The target is a chalcone isomerase domain-containing protein from Pseudoalteromonas: MYKRQGNYSAGTHPIKFKLTYLRDFEAKEIVKATNEQWEHLGKKGLADKYDSKLLSIWPDIKKGDSLTLITNEQGMSTFYHNDEKIGEINEPQFSSDFLAIWLDKKTSEPKLRKQLLGN

The starting binder is a nanobody, numbered sequentially along its chain: DVQLVESGGGSVQAGGSLRLSCAASGKTFSLQIMGWFRQAPGKEREGVAAGIRYGGGTYYADSVKGRFTVSLDNAENTVYLQMNSLKPEDTALYYCAAADSIEVIEDGPFEWDYWGQGTQVTVSS

Structure prediction before any mutation:
Amino acid sequence: MYKRQGNYSAGTHPIKFKLTYLRDFEAKEIVKATNEQWEHLGKKGLADKYDSKLLSIWPDIKKGDSLTLITNEQGMSTFYHNDEKIGEINEPQFSSDFLAIWLDKKTSEPKLRKQLLGN
Amino acid sequence: DVQLVESGGGSVQAGGSLRLSCAASGKTFSLQIMGWFRQAPGKEREGVAAGIRYGGGTYYADSVKGRFTVSLDNAENTVYLQMNSLKPEDTALYYCAAADSIEVIEDGPFEWDYWGQGTQVTVSS
């Protein structure tokens, strides 16, 4: 059995991913942080591809707010701010690239493991 | 709305193996993560292993890495824990847990939505 590393893919099953923030952020800051994480993953060119779409969708965030991504079987990504729909991204690769920031083994060990298991 | 039922616990000699199963029923289509926790008498509950459904990876406590394997059967809404090379220190009540969303709270612990009643694993020396 081969071990796979560093290539998270969202697949075609619906996914619900919720990120809750513990301080205020401007939308520009969230986009910048997203691109920095994509750079850490070696995912080049994503800023040129997604920045304007993300800035048009993502609001400024207040402490305690959440952004939720819900995907469907057709590769559509829908964002919610708290419980309100704020926009869609109809690029099938987007959900894989975005969720990799948290779910790819390069980023999830040890942080996500410790959050899930407490150790 | 979701119920988790563990099975497969029992008594085994040190060095032996057991396989735990946890079947989810109810509104299972929304479940994103399933996992295993354990609690020994007089100790706090600790995370053992977790799997994120649909290719999202598996995670293990350091104390069980290389000995335990978590696996998910998405079609049957079931999570398994294969426990090999068991030690007396693995003796505990093992709980299945599950969640409806992958929720990341900045620097905070993950919150699991559903818990089973537990299945006892006893490892004698």

The site spans a target strand, I15 to Y21, its flanking loops, and a largely helical stretch from W102 to L117. The binder's CDR3 pairs with the strand through backbone hydrogen bonds, then reaches target K111, Q115 and L116. In CDR2, binder Y54 meets target H13, while Y59 lies against the helical stretch. All structures and outcomes here are computed predictions, with nothing measured at the bench.

Does F110V in CDR3 raise, lower or preserve predicted binding? It raises it. Both residues form a backbone hydrogen bond with target Q115 and touch L116, but valine also rests against Q115. The compact, branched side chain probably fits this helix surface better than the ring does. This variant becomes the baseline, the design that further swaps are made in and compared with.

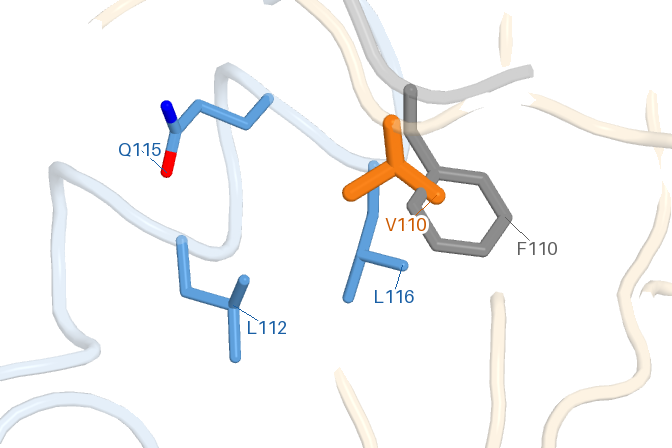
F110V beside target L112, Q115 and L116, with the old side chain gray, the new one orange and target residues blue. Only one of the repeated predictions is pictured each time, with dashes for its possible hydrogen bonds; the discussion ignores those that don't recur across predictions.

If you try Y54A in CDR2 with S101A in CDR3, what would you anticipate? The prediction is an improvement. Position 54 gives up target H13, settles against I15 and makes a backbone hydrogen bond to Y8, while A101 keeps serine's contact with target K16. Elsewhere, binder I52, I105 and E106 gain contacts with target L116, T20 and Q115, respectively. Removing the ring may let CDR2 sit closer, though neither swap is tested alone. Both join the baseline.

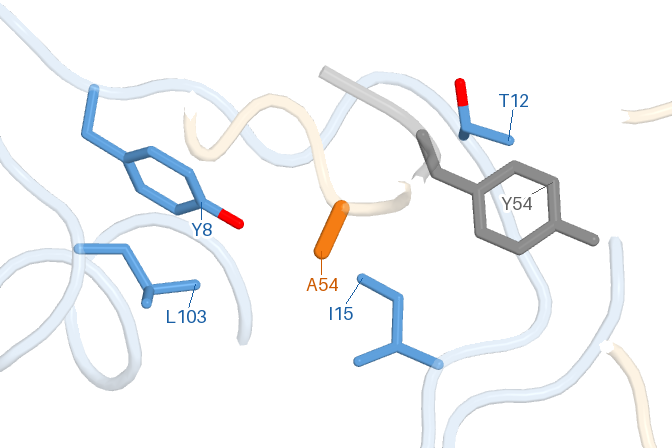
Y54A near target Y8, T12 and I15, with the old binder laid onto the new pose.

Would Y59I in CDR2 make a stronger or a weaker candidate? Weaker, by prediction. Tyrosine spans target K105, S108, E109, R113 and L116 and hydrogen-bonds to S108. Isoleucine reaches only target L112, R113 and L117 and has no hydroxyl. This partly polar surface seems to suit a broad ring with a polar tip, and the baseline keeps Y59.

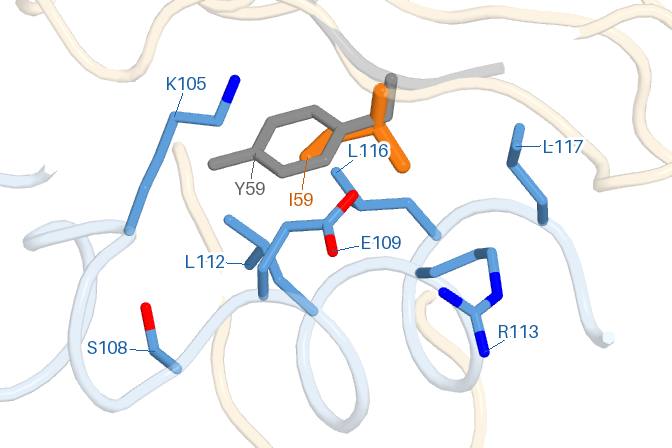
Y59I among target S108, E109, L112, R113 and L117.

What do S30K in CDR1 and G55A in CDR2 do to modelled binding? They lower it. Position 30 only grazes target P14 either way. Position 55 moves from the fringe of target Y8 and S9 to touch L103, while binder I105 loses target T20. These small changes do not clearly explain the decline, and neither swap is kept.

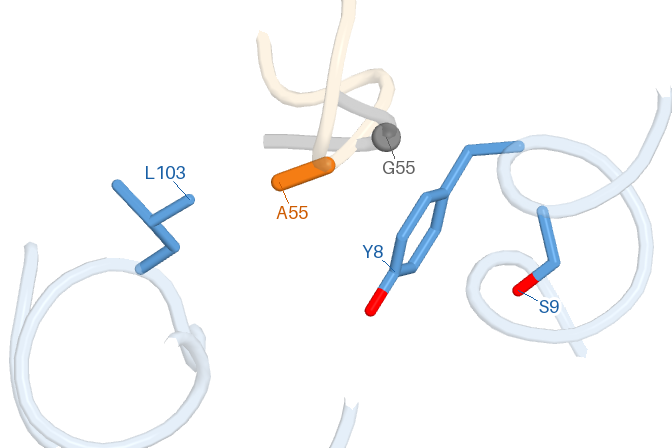
G55A with target Y8, S9 and L103.

What would you expect from I52W and A54L, both in CDR2? A large predicted decline. In the baseline, I52 touches target L116 and A54 sits against target I15. The variant cannot be placed reliably on the target, so its contacts are unknown. Enlarging both side chains plausibly crowds the interface, but the cost cannot be assigned to either.

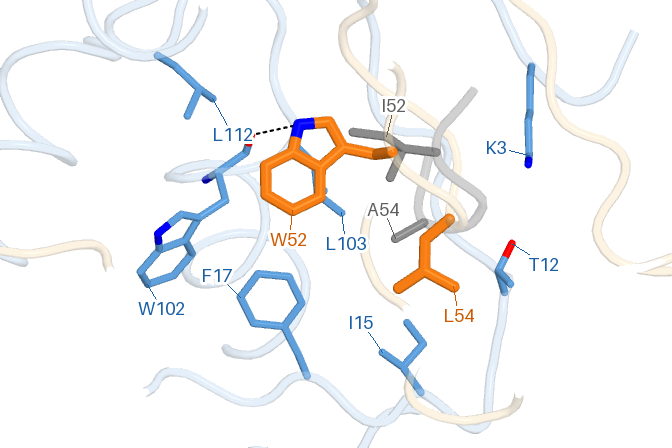
I52W and A54L with target I15, F17, W102 and L103.

Is a variant with F29N in CDR1 and D100E and V104I in CDR3 stronger or weaker? It is modelled as weaker. Position 29 has no lasting target contact before or after, and position 100 only brushes target K16. I104 keeps its strand pairing and its contact with target F17, adding L19 and W102. The contacts leave the loss unexplained; F29 might support the binder's own loop. The baseline stands.

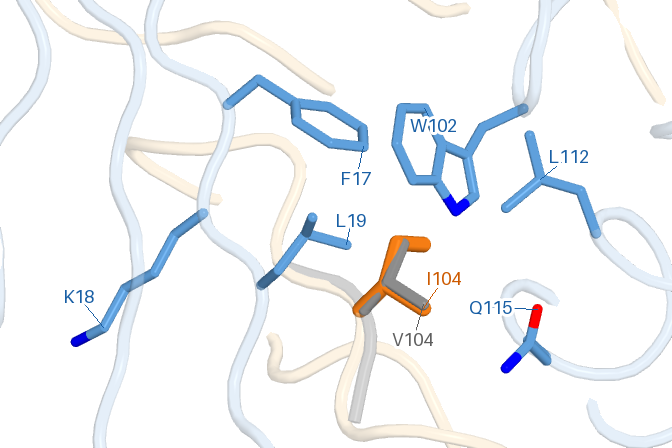
V104I beside target F17, L19 and W102.

Does A54S in CDR2 raise, lower or preserve computed binding? It roughly preserves it. Serine retains target Y8 and I15 and adds hydrogen bonds to the backbone of G11 and T12. However, binder I105 loses target T20, and E106 loses its bond to target Q115. New hydrogen bonds need not bring a net gain, since polar groups must shed water to form them. The baseline keeps alanine.

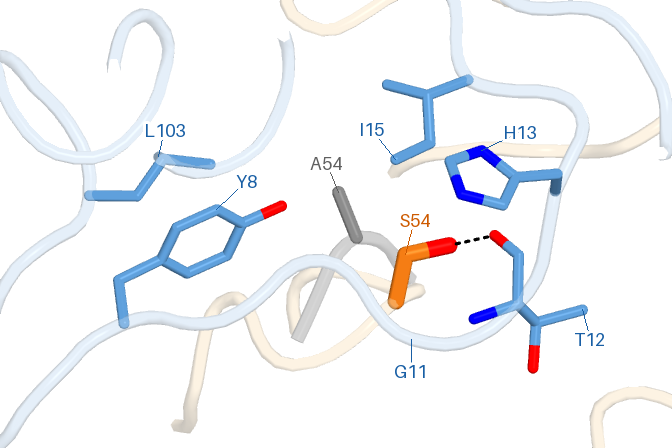
A54S with target Y8, G11, T12 and I15.

Suppose you combine G55L in CDR2 with I102Q and E106N in CDR3: what follows? Predicted binding falls sharply. L55 reaches target L103, but Q102 loses the backbone pairing with target K16 and K18 and the contact with F17. N106 lets go of target L22 and Q115. The binder shifts, and Y59 loses its hydrogen bond to target S108. Disrupted strand pairing is a likely cause, though the swaps are not separated here.

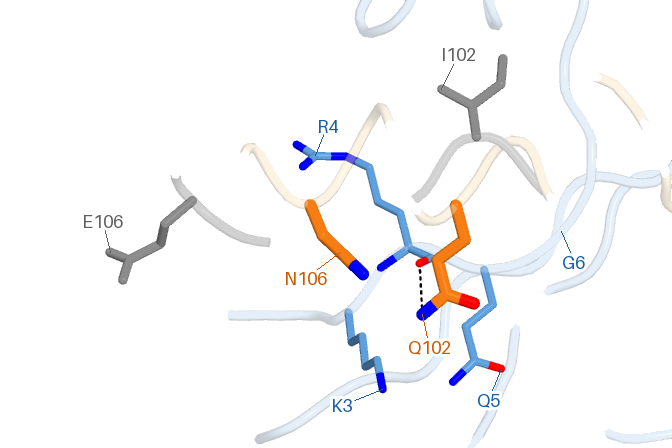
I102Q and E106N near target K3, R4, Q5 and G6, with the old binder laid onto the new pose.

Would G55N and G57N in CDR2, with V104I in CDR3, give a stronger or a weaker candidate? Stronger, the prediction suggests. The glycines offer little or no contact, whereas each asparagine hydrogen-bonds to the backbone of target L103. I104 adds target W102 while keeping F17 and the strand pairing. Short amides suit exposed backbone, and isoleucine may fill the hydrophobic space more fully. Still, V104I also appears in an earlier losing variant, so the credit belongs to the set. All three enter the baseline.

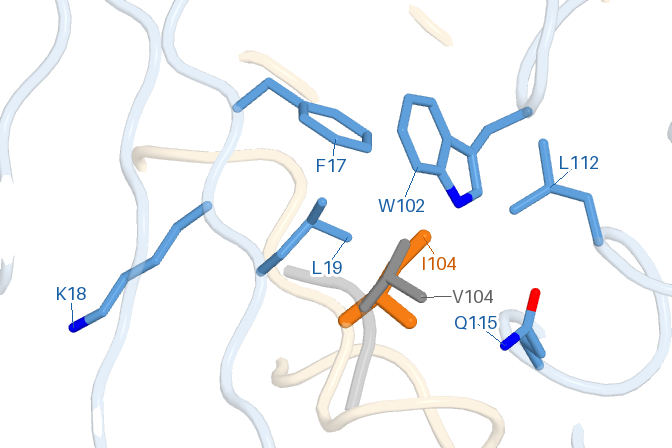
V104I among target F17, K18, L19 and W102.

Which way, if any, do N55Y and N57R in CDR2 move predicted binding? They move it down. Y55 lies against target A10, L99 and L103, and R57 against target K105, but the hydrogen bonds to the L103 backbone disappear. Binder R53 also loses target T12 and H13. Added bulk appears to be a poor trade for well-placed amides, and the asparagines stay.

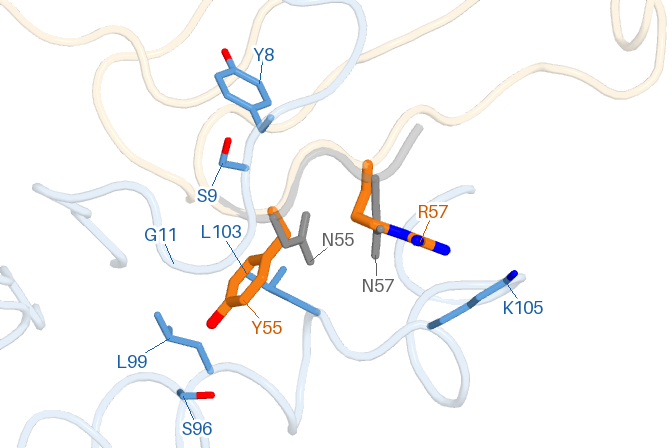
N55Y and N57R near target L99, L103 and K105.

If you try G108F in CDR3, what outcome would you anticipate? A steep decline in modelled binding. The glycine backbone hydrogen-bonds to target Q115, and with phenylalanine no dependable bound arrangement emerges. There may be no room for a ring beside the helix, or the loop may need a bend that glycine makes easily.

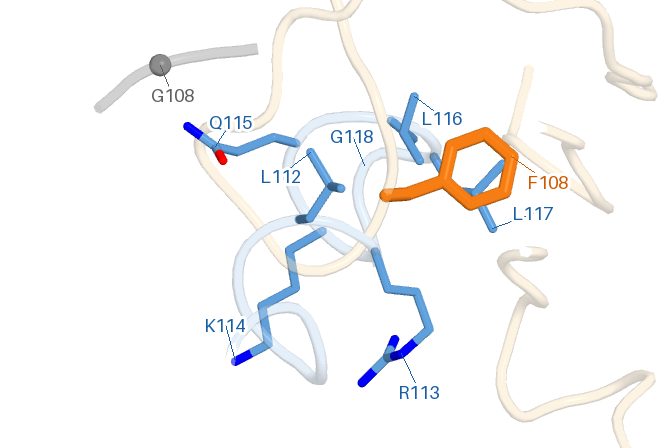
G108F near target K114, Q115 and L116, with the variant laid onto the earlier design's pose.

Does I102S in CDR3 leave a stronger or a weaker candidate? Far weaker, as computed. Isoleucine touches target F17 and L103 while its backbone pairs with K16 and K18. Serine keeps only the K18 pairing, the binder shifts, and its Q32 loses contacts with target P14, I15 and K16. The hydrophobic side chain seems to anchor CDR3 along the strand, helping to position CDR1 as well.

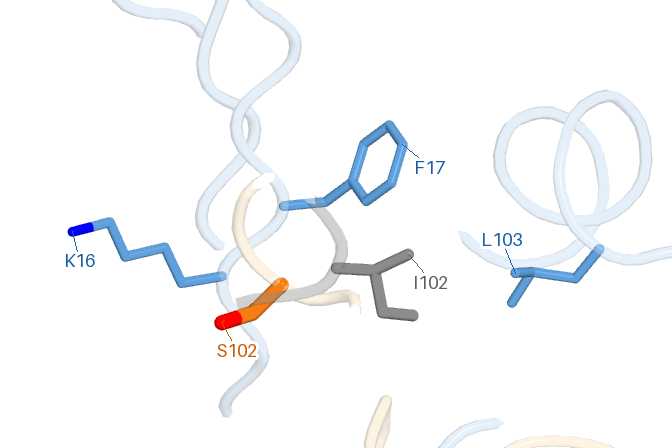
I102S with target K16, F17 and L103.

Do Y59R in CDR2 and I104L in CDR3 raise, lower or preserve expected binding? They lower it. R59 keeps the hydrogen bond to target S108 and gains a salt bridge with E109, but loses K105 and L112. L104 retains isoleucine's contacts and adds target L19. The new charge pair may not make up for the ring's coverage, or leucine's shape may fit less well. Neither swap is kept.

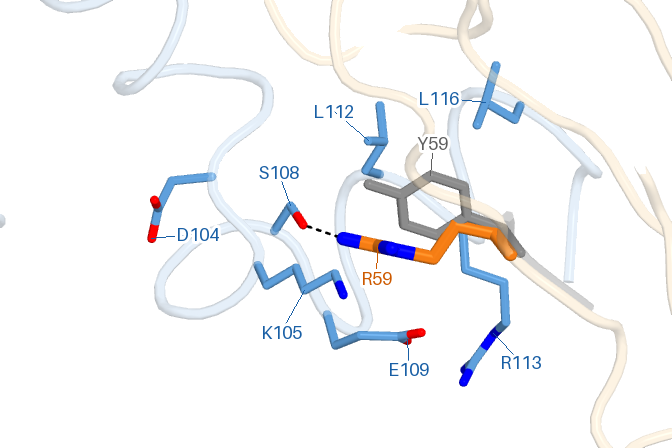
Y59R beside target K105, S108, E109 and L112.

What would you anticipate from D107L in CDR3? A large drop in predicted binding. Aspartate forms a salt bridge with target K111, whereas leucine merely skims Q115. The binder moves, and its Q32 again loses contacts with target P14, I15 and K16. Because this swap stands alone, it suggests that the charge pair helps hold the whole binder in place.

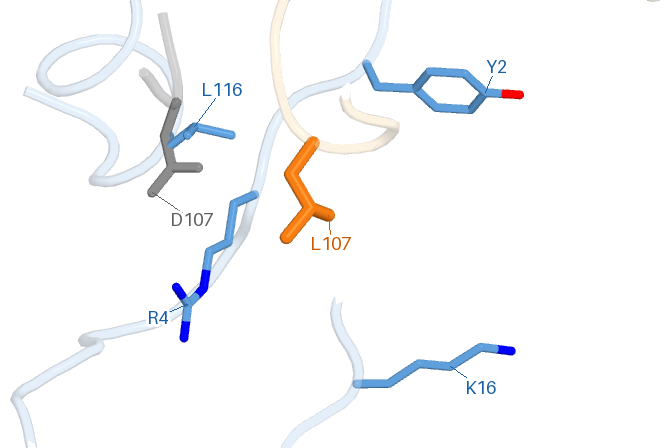
D107L with target Y2, R4, K16 and L116, with the old binder laid onto the new pose.

Is the candidate stronger or weaker with Y59V in CDR2 and I102V in CDR3? Weaker, according to the prediction. V59 touches target L112, R113, L116 and L117 but gives up K105, E109 and the bond to S108. V102 keeps the strand pairing and target F17, yet no longer reaches L103. Both side chains remain hydrophobic, so lost reach or the missing hydroxyl is a likely cost.

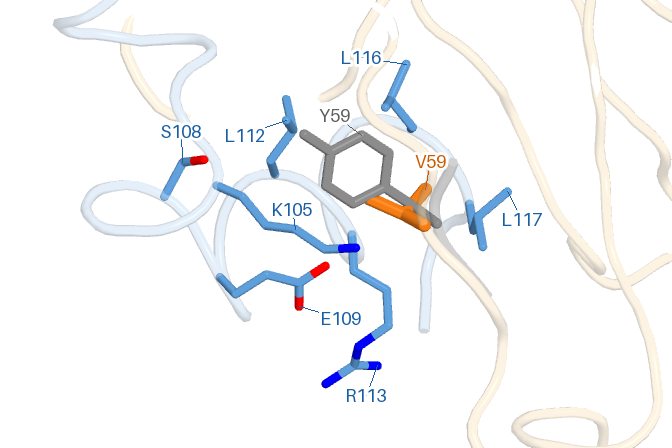
Y59V among target S108, L112, R113, L116 and L117.

How does computed binding respond to N57R in CDR2 with E103D in CDR3? It falls. R57 again exchanges a hydrogen bond to the backbone of target L103 for contact with K105, a like charge. Binder D103 still touches target K18 but loses the salt bridge, presumably because aspartate is a carbon shorter. Either loss could matter, and the baseline is unchanged.

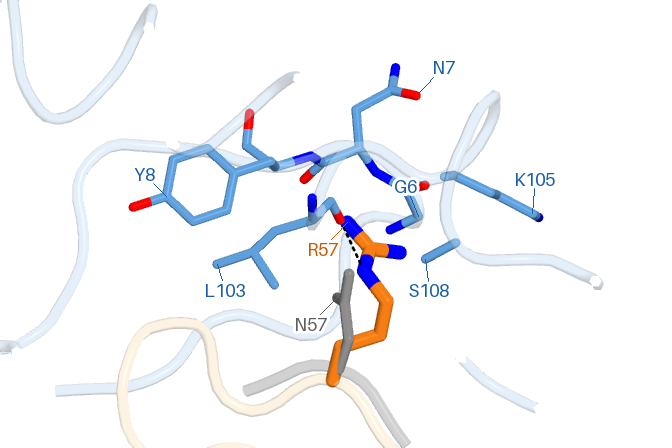
N57R near target L103, K105 and S108.

What would you expect from R53I and Y59V in CDR2 together with D107H in CDR3? A severe decline is predicted. I53 loses arginine's contact with target T12 and its hydrogen bonds to the backbone of H13 and P14. V59 touches only target R113, L116 and L117, and H107 loses the salt bridge with target K111. Polar links vanish in separate parts of the site, and their individual costs are unknown.

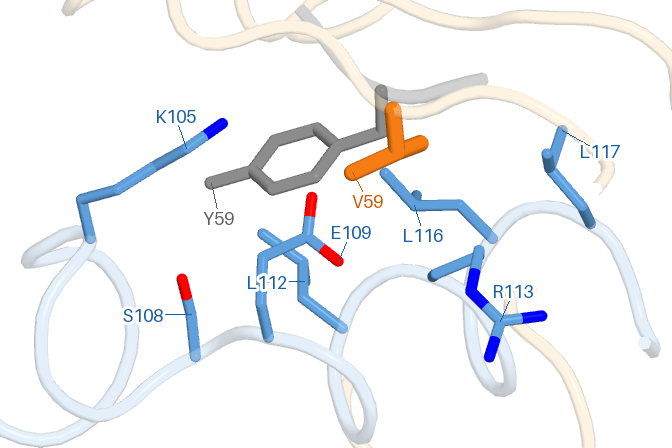
Y59V with target S108, R113, L116 and L117.

Would A54S in CDR2, with I104V and D107G in CDR3, be stronger or weaker? Weaker, as modelled. S54 adds a hydrogen bond to the backbone of target A10, V104 trades target W102 for L19, and G107 cannot bridge to target K111. Binder N55 also loses its bond to target L103. Since A54S alone changes little in an earlier baseline, the CDR3 swaps are the likelier cause. None is carried forward.

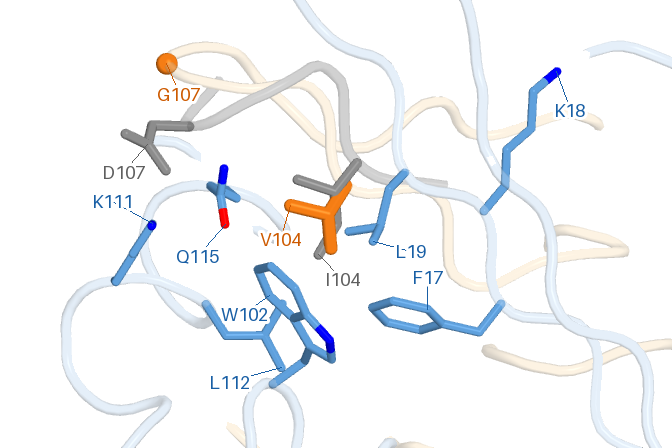
I104V and D107G with target F17, L19, W102, K111 and Q115.

The best design carries Y54A, G55N, G57N, S101A, V104I and F110V, and is predicted to bind far better than the start, with a confidently modelled interface: DVQLVESGGGSVQAGGSLRLSCAASGKTFSLQIMGWFRQAPGKEREGVAAGIRANGNTYYADSVKGRFTVSLDNAENTVYLQMNSLKPEDTALYYCAAADAIEIIEDGPVEWDYWGQGTQVTVSS

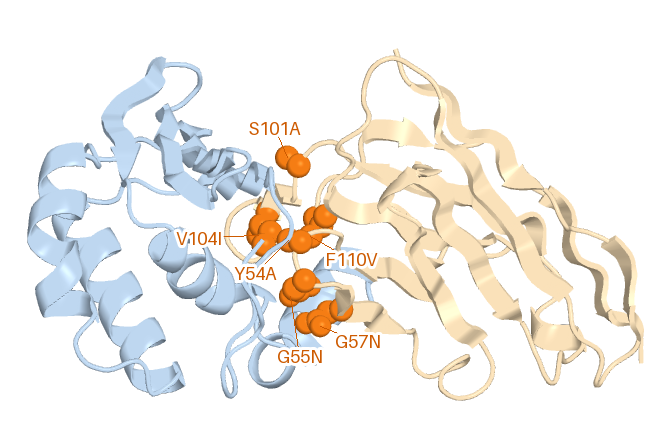
The final complex, with the target pale blue, the binder pale orange and side chains that differ from the start as orange spheres.

Against this target, the predictions favor a CDR3 that pairs with the strand at target K16, K18 and T20. Binder position 102 needs a hydrophobic side chain long enough to reach target F17 and L103. Isoleucine serves there and at 104, although its benefit at 104 is never isolated. Acidic side chains supply the charge pairs: aspartate at binder 107 for target K111 and, less certainly, glutamate at binder 103 for target K18. Beside target Q115, the binder does best with glycine at 108 and a compact valine at 110.

In CDR2, the predictions favor tyrosine at 59 across the helical surface and a small residue at 54. Combined swaps also point to arginine at 53 and asparagines at 55 and 57, which hydrogen-bond to target backbone. Avoid bulk at binder 108 or at 52 and 54 together, polar residues at 102, loss of the acid at 107, and trading the ring at 59 for a branched or charged side chain. Added contacts alone are no assurance of better predicted binding.